The target is a HicA family toxin of a type II toxin-antitoxin system from Enterobacterales.

Target sequence: MKTFEIIKLLNRKGWQPVRSIGNHQQFSHPDVANVVTVPHSLSDLKPATVQQIVKDAKLDYFELGQITVRNP

Starting antibody Fv, with heavy (HC) and light (LC) chains each numbered sequentially: VH: EVQLVESGGGLVQPGGSLRLSCAASGFTISKYAMNWVRQAPGKGLEWVGEIDELLGVITTHYAESVKGRFTISRDDSKNSLYLQMNSLKTEDTAVYYCAREDEEDDGDETTLLGLDPWGQGTTVTVSS VL: DIVMTQTPLSLSVTPGQPASISCKSSQSLLYFIDTTLLNWVLQKPGQSPQRLIYEVSKRFSGVPDRFSGSGSGTDFTLKISRVEAEDVGVYYCMQSLVYVTFGQGTKLEIK

Structure prediction before any mutation:
């Protein structure tokens, strides 16, 4: 998943950019206490990083479709 | 050359159904978010809905005015986008455009370039 | 939903005179701190819409430099420094941050 795809998902859920530190972009949401940090990278994001961003941003699998990054 | 061509418009009665097609050439449709936009006679542009693919999962989203009645799909083997319109109302009368959300990847980041190309449009008339 | 509000809805302009169109969004269109997803689109009479400007102020190839976009936050402006006959049509601002929303359109005519 490219970085712009994650930012699209965050924007659609009301997350807004607040600051950039190095190659990372921080986002905040008025209803959520934590901030979310997205690496601004040329390469695709690793599955574990995607899962952490989804968890921290409180994104619902069903609202985004199924994310099949786990292997039981 | 990138191009979109809509077809399938026509005259239909209220409560009826119609399926619009949008054939893409010069690019692979599954690599972009694709949109339907309509324009009622003498009125402005109104976004209808989107189909996109995020994390290998196809997602759709619709304007409230058409939610539950319209369905966007695509057929990657035919490089084509579709709009299934059910329970049509007279206020659905419009020219319907398909449009691609363009992007440019320069190796550092992806730039989002708005809607391009647009098709020529296909006319839907809902009248008794 | 992001609401886009344009003013005026109609302009009648003497050739060679400037024109200005205002667009307001119901919320910030920031994608990144320095990137705002506000676009301007032109529909000439009898044609499909065509893109003019992306990221508030960046002109696409083939768009004359008499068109300029500006703004930040929720307030945006399209200016035409010297209107020409070929500029007639309907101008829309368009947000592409959360799906797509258009303003009502501004019809530009020559008087």
């Amino acid at each position: 998943m490219k970085t712009f795809e994650i930012i699209k998902l965050l924007n659609r859920k009301g997350w807004q950019p607040v600051r950039s530190i190095g190659n990372h972009q921080q986002f905040s949401h008025p209803d959520v206490a934590n901030v979310v940090t997205v690496p601004h990278s040329l390469s695709d994001l690793k599955p574990a990083t995607v899962q952490q961003i989804v968890k921290d941003a409180k994104l619902d699998y069903f609202e985004l479709g199924q994310i099949t990054v786990r292997n039981p | 050359e990138v191009q979109l061509v809509e077809s399938g418009g026509g005259l239909v009665q209220p409560g009826g159904s119609l399926r619009l097609s949008c054939a893409a050439s010069g690019f692979t449709i599954s690599k972009y978010a694709m949109n339907w936009v309509r324009q009622a006679p003498g009125k402005g542009l109104e976004w209808v809905g989107e189909i996109d693919e995020l994390l290998g999962v196809i997602t759709t989203h619709y304007a409230e005015s058409v939610k539950g009645r319209f369905t966007i799909s695509r057929d990657d083997s035919k490089n084509s986008l579709y709009l299934q319109m059910n329970s049509l109302k007279t206020e659905d009368t419009a020219v319907y455009y398909c449009a691609r959300e363009d992007e440019e990847d320069d190796g550092d980041e992806t730039t989002l370039l708005g809607l391009d190309p647009w098709g020529q449009g296909t006319t839907v008339t809902v009248s008794s | 939903d992001i609401v886009m509000t344009q003013t005026p809805l109609s302009l009648s302009v003497t050739p060679g005179q400037p024109a200005s169109i205002s667009c307001k969004s119901s919320q910030s269109l920031l994608y990144f701190i320095d990137t705002t997803l506000l676009n301007w689109v032109l529909q000439k009479p009898g044609q499909s819409p065509q893109r003019l400007i992306y990221e508030v102020s960046k002109r696409f190839s083939g768009v004359p430099d008499r068109f300029s976009g500006s703004g930040s936050g929720t307030d945006f402006t399209l200016k035409i420094s010297r209107v020409e006959a070929e500029d007639v049509g309907v101008y829309y601002c368009m947000q592409s941050l959360v799906y797509v929303t258009f303003g009502q359109g501004t019809k530009l005519e020559i008087k």

All structures and effects on binding described here are computed predictions, not laboratory measurements.

## LC Y31W

What happens when LC Tyr31, in CDR-L1, becomes the larger tryptophan?

Prediction: The mutant comes out behind the starting design. Tyrosine rests against target Ile7, but with tryptophan the complex cannot be modelled reliably, so no contacts explain the loss. The starting design remains the parent sequence.

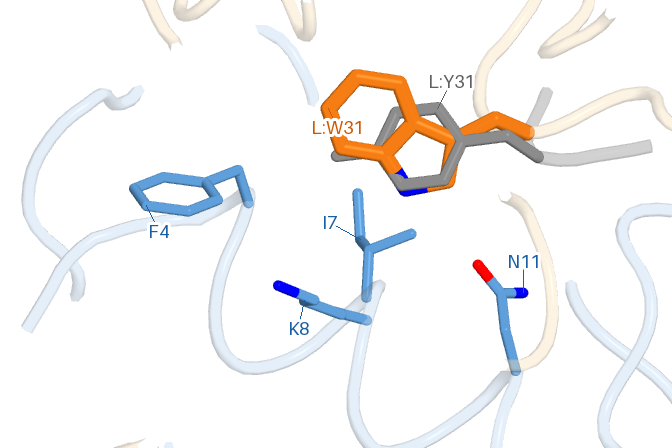
LC Y31W with target Phe4, Ile7, Lys8 and Asn11, showing the old side chain in gray, the new one in orange and target residues in blue. Throughout, dashed lines are the polar contacts of just the one model drawn; the text goes by what most predictions agree on, which may be fewer bonds.

## HC D52Y

How does tyrosine fare in place of HC Asp52 in CDR-H2?

Prediction: It comes out far behind. Aspartate forms a salt bridge with target Lys8, and the mutant has no dependable binding geometry. A bulky, neutral ring is probably a poor replacement for that negative charge.

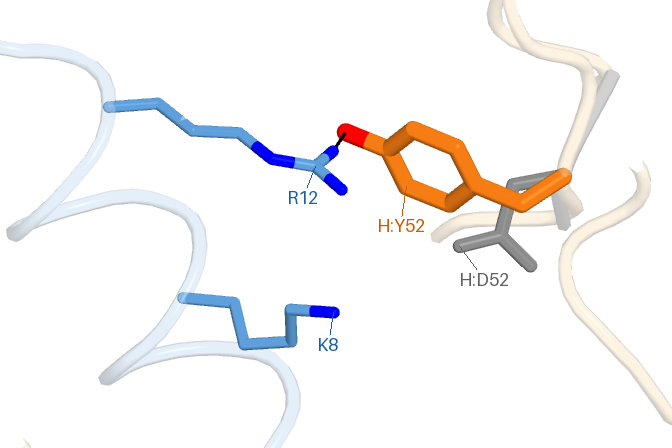
HC D52Y with target Lys8 and Arg12.

## HC L55W

What does tryptophan do at HC Leu55, further along CDR-H2?

Prediction: The substitution is deleterious. Leucine lies against target Met1, whereas the mutant's placement is uncertain. The indole ring may be too large for this spot.

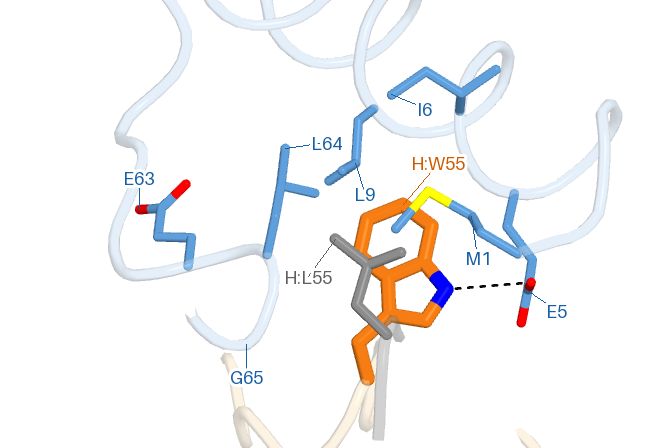
HC L55W with target residues including Met1, Glu5, Ile6 and Leu9.

## LC L97K

What if LC Leu97, in CDR-L3, becomes lysine?

Prediction: The mutant comes out ahead and becomes the parent sequence. Lysine keeps leucine's contact with target Asn11 and adds a hydrogen bond to target Gln16, so a long chain with a polar tip seems to suit these amides. LC Tyr31 also gains contact with target Lys8 and Asn11, and its backbone bonds to the latter.

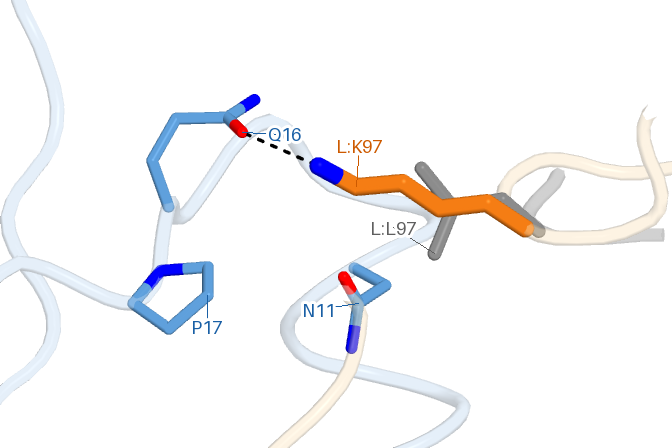
LC L97K with target Asn11, Gln16 and Pro17.

## LC V98L

Next door, what follows from exchanging LC Val98 for leucine?

Prediction: The change is strongly deleterious. Either residue only grazes target Asn11 and Arg12, but the antibody shifts, perhaps to accommodate the longer side chain. Hydrogen bonds from the backbones of HC Leu55 and LC Tyr31 to target Glu5 and Asn11, respectively, disappear, and the tyrosine loses target Lys8.

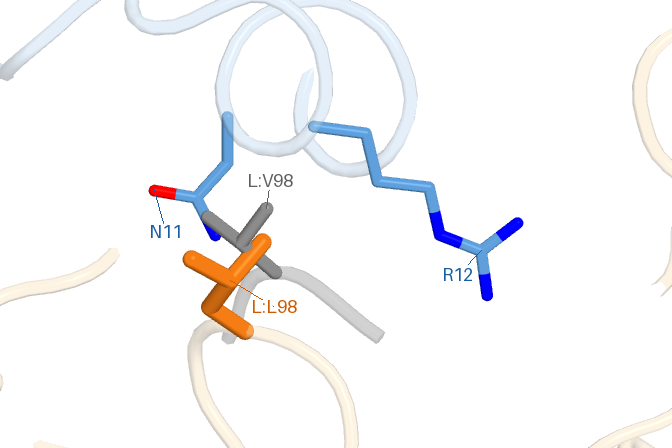
LC V98L with target Asn11 and Arg12.

## LC Y31L

How does leucine compare with the aromatic LC Tyr31?

Prediction: Leucine falls far behind. It keeps target Ile7 and Asn11 and reaches Phe4, but gives up Lys8 and the backbone hydrogen bond to Asn11. HC Leu54 also loses target Lys8. A broad ring may span this helical surface better than a branched chain.

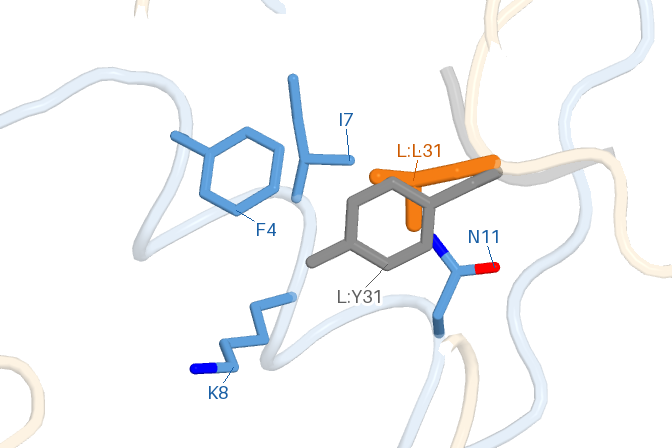
LC Y31L with target Phe4, Ile7, Lys8 and Asn11.

## LC F32W

What is the effect of enlarging LC Phe32, in CDR-L1, to tryptophan?

Prediction: The effect is neutral, and the parent sequence stays. Both rings touch target Ile7, Gln25 and His40. Tryptophan trades target Phe27 and Leu42 for Thr3, while HC Asp108 picks up Leu42, so gains and losses may cancel.

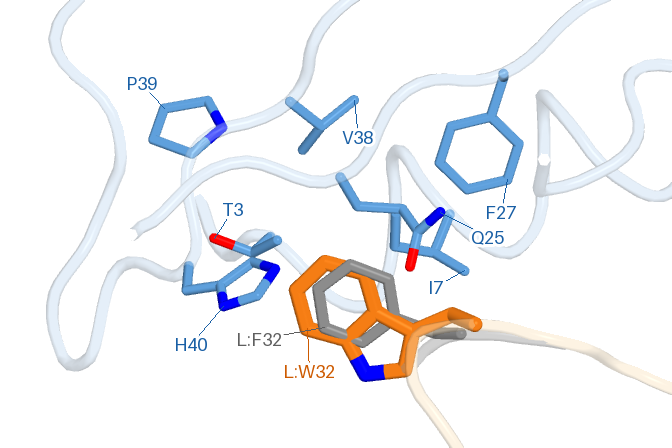
LC F32W with target residues including Thr3, Ile7, Gln25, Phe27 and His40.

## LC I33Y

What about tyrosine at the neighbouring LC Ile33?

Prediction: The mutant comes out level and is not kept. Both residues contact target His40 and bond through their backbone to target Gln25. Tyrosine adds packing against target Ser20, His24 and Gln25, plus hydrogen bonds to the backbone of Gly22 and His24. Why these bring no advantage is unclear.

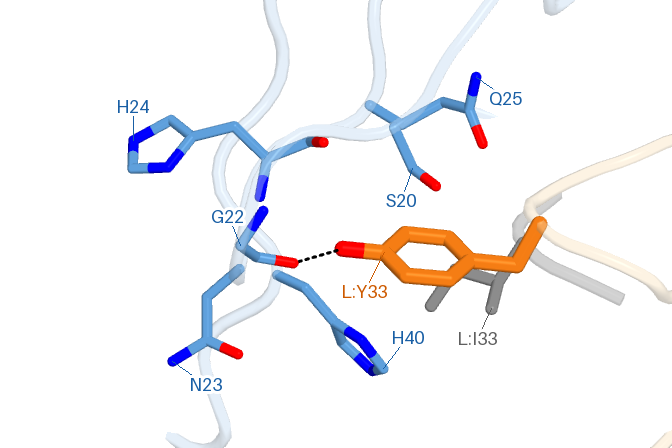
LC I33Y with target residues including Ser20, Gly22, His24, Gln25 and His40.

## HC I58L

How does HC Ile58, in CDR-H2, respond to becoming leucine?

Prediction: The swap is neutral, so isoleucine stays. Its contact with target Thr68 becomes marginal with leucine, suggesting that this contact contributes little.

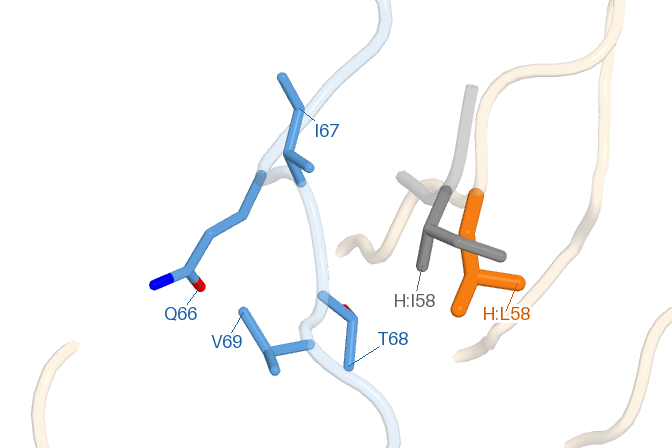
HC I58L with target Gln66, Ile67, Thr68 and Val69.

## HC L112D

What happens when aspartate replaces HC Leu112 in CDR-H3?

Prediction: The mutant roughly ties with the parent sequence, which is retained. Leucine leans on target Phe4, while aspartate finds no lasting partner. This particular hydrophobic contact appears dispensable.

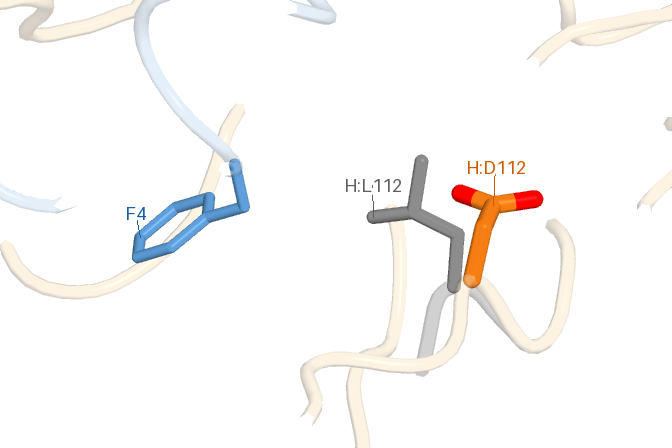
HC L112D with target Phe4.

## LC Y31W with Lys97

How does LC Y31W fare on a parent sequence carrying LC Lys97?

Prediction: Here it is beneficial and is carried forward. Tryptophan preserves tyrosine's contacts with target Ile7, Lys8 and Asn11, including the backbone hydrogen bond, and extends to Phe4. Only LC L97K separates this mutant from the earlier tryptophan mutant, so the lysine may settle the antibody where the larger ring fits.

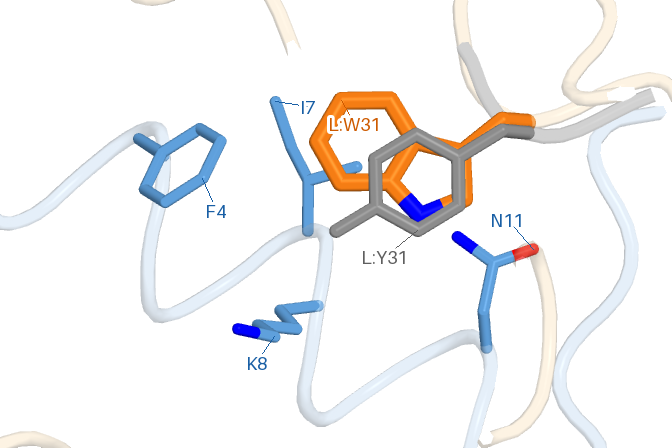
LC Y31W with target Phe4, Ile7, Lys8 and Asn11.

## LC W31R/F32P

What if LC Trp31 becomes arginine and LC Phe32 becomes proline?

Prediction: The pair comes out far behind. The original rings cover target Phe4, Ile7, Lys8 and Asn11 along with Gln25, Phe27, Val38 and His40, and without them no trustworthy complex emerges. Lost packing, a positive charge near target Lys8 or a loop constrained by proline could each be responsible.

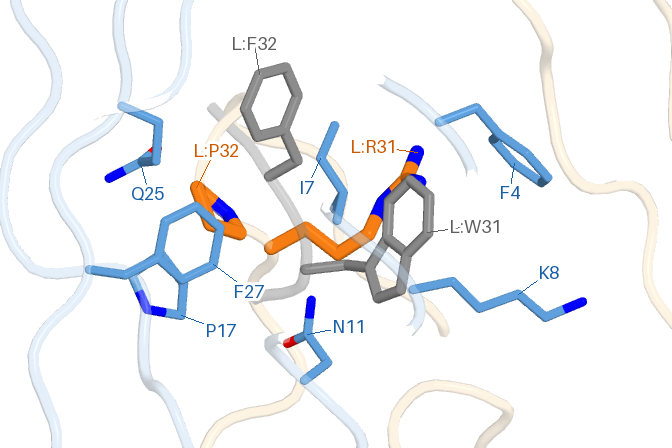
LC W31R/F32P laid onto the parent sequence's pose, with target residues including Phe4, Ile7, Lys8, Asn11 and Gln25.

## HC E103F/LC S28L

What comes of pairing phenylalanine at HC Glu103, in CDR-H3, with leucine at LC Ser28, in CDR-L1?

Prediction: The combination is deleterious. Glutamate brushes target Phe4, whereas phenylalanine holds no stable contact, nor does either residue at LC position 28. HC Leu55 and Val57 gain contact with target Leu64, so the contacts leave the decline unexplained.

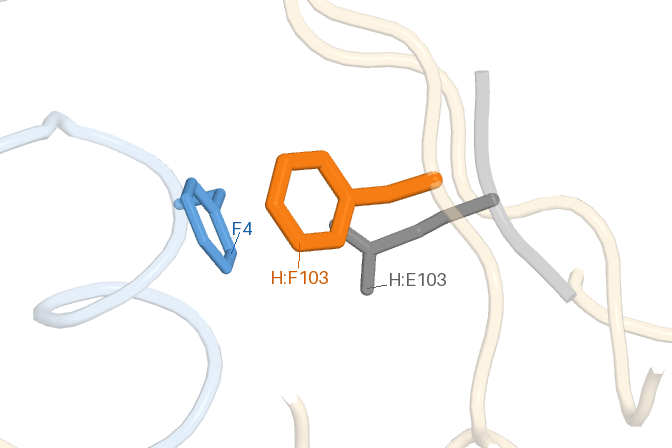
HC E103F with target Phe4.

## HC E103R/LC F32S

And what of arginine at HC Glu103 together with serine at LC Phe32?

Prediction: This pair comes out ahead and becomes the parent sequence. Arginine settles against target Phe4, plausibly because its long, cationic side chain suits an aromatic ring. Serine keeps only target Ile7 among phenylalanine's partners, while LC Ile33 leaves target His40 for Pro17, Val18 and Arg19. Neither substitution can be credited alone.

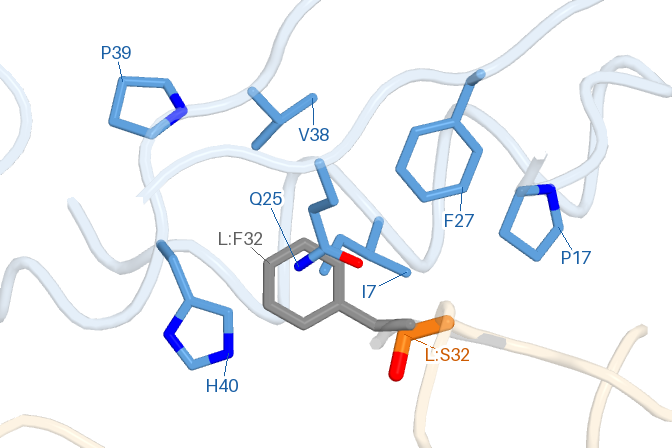
LC F32S with target residues including Ile7, Pro17, Gln25, Phe27 and His40.

## LC W31Q

How does glutamine perform in place of LC Trp31?

Prediction: It is strongly deleterious. Contact with target Ile7 and the backbone bond to Asn11 survive, but packing against Phe4, Lys8 and Asn11 does not. LC Ser32 also loses target Ile7, and LC Val98 loses target Asn11. The slim, polar side chain probably covers too little of the helix.

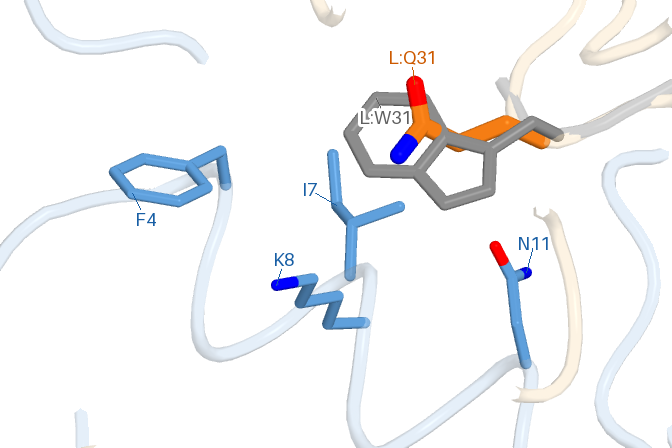
LC W31Q with target Phe4, Ile7, Lys8 and Asn11.

## HC D108G

What results from trimming HC Asp108, in CDR-H3, to glycine?

Prediction: The substitution is neutral and is not adopted. Aspartate only skims target Ser41, Leu42 and Ser43, and glycine still skims the latter two, so there seems little to lose. HC Leu55 gains contact with target Ile67 without evident benefit.

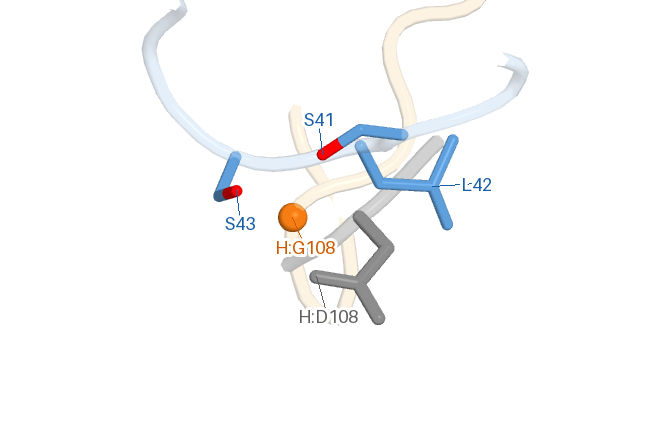
HC D108G with target Ser41, Leu42 and Ser43.

## LC W31M

Where does methionine stand relative to LC Trp31?

Prediction: Methionine comes out behind. It retains target Phe4, Ile7 and the backbone bond to Asn11, but no longer packs against Lys8 or Asn11. HC Arg103, LC Ser32 and LC Val98 lose target Phe4, Ile7 and Asn11, respectively. Hydrophobicity alone apparently cannot replace the broad ring.

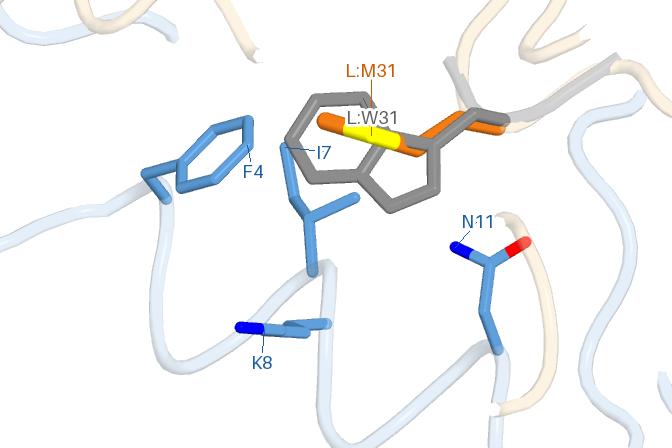
LC W31M with target Phe4, Ile7, Lys8 and Asn11.

## What the predictions favor

The best design carries HC E103R and LC Y31W/F32S/L97K. It comes out far ahead of the start in the prediction, with a confidently modelled interface.

Final sequence: VH: EVQLVESGGGLVQPGGSLRLSCAASGFTISKYAMNWVRQAPGKGLEWVGEIDELLGVITTHYAESVKGRFTISRDDSKNSLYLQMNSLKTEDTAVYYCAREDREDDGDETTLLGLDPWGQGTTVTVSS VL: DIVMTQTPLSLSVTPGQPASISCKSSQSLLWSIDTTLLNWVLQKPGQSPQRLIYEVSKRFSGVPDRFSGSGSGTDFTLKISRVEAEDVGVYYCMQSKVYVTFGQGTKLEIK

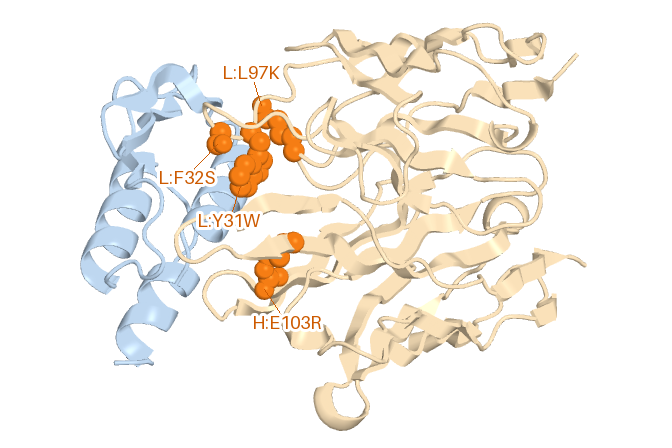
The whole final complex, with the target pale blue, the binder pale orange and side chains that differ from the start as orange spheres.

The predictions favor a broad aromatic residue at LC position 31, spanning target Phe4, Ile7, Lys8 and Asn11. Tryptophan does best once LC Lys97 is present to reach target Gln16. HC Arg103 against target Phe4 and a small LC Ser32 are favored as a pair, with LC Ile33 lying along the target's strands.

Acidic side chains meet the helix's positive charges in the model: HC Asp52 and Glu101 pair with target Lys8, and HC Glu50 and Asp52 with target Arg12, though only Asp52 is probed by substitution. Modest aliphatic residues fill in, with HC Leu54 and Leu55 around target Glu5 and LC Val98 beside target Asn11 and Arg12.

The substitutions tried at HC positions 58, 108 and 112, and larger rings at LC positions 32 and 33, make little predicted difference. The predictions argue against tyrosine at HC position 52, extra bulk at HC position 55 or LC position 98, and giving up the aromatic ring at LC position 31.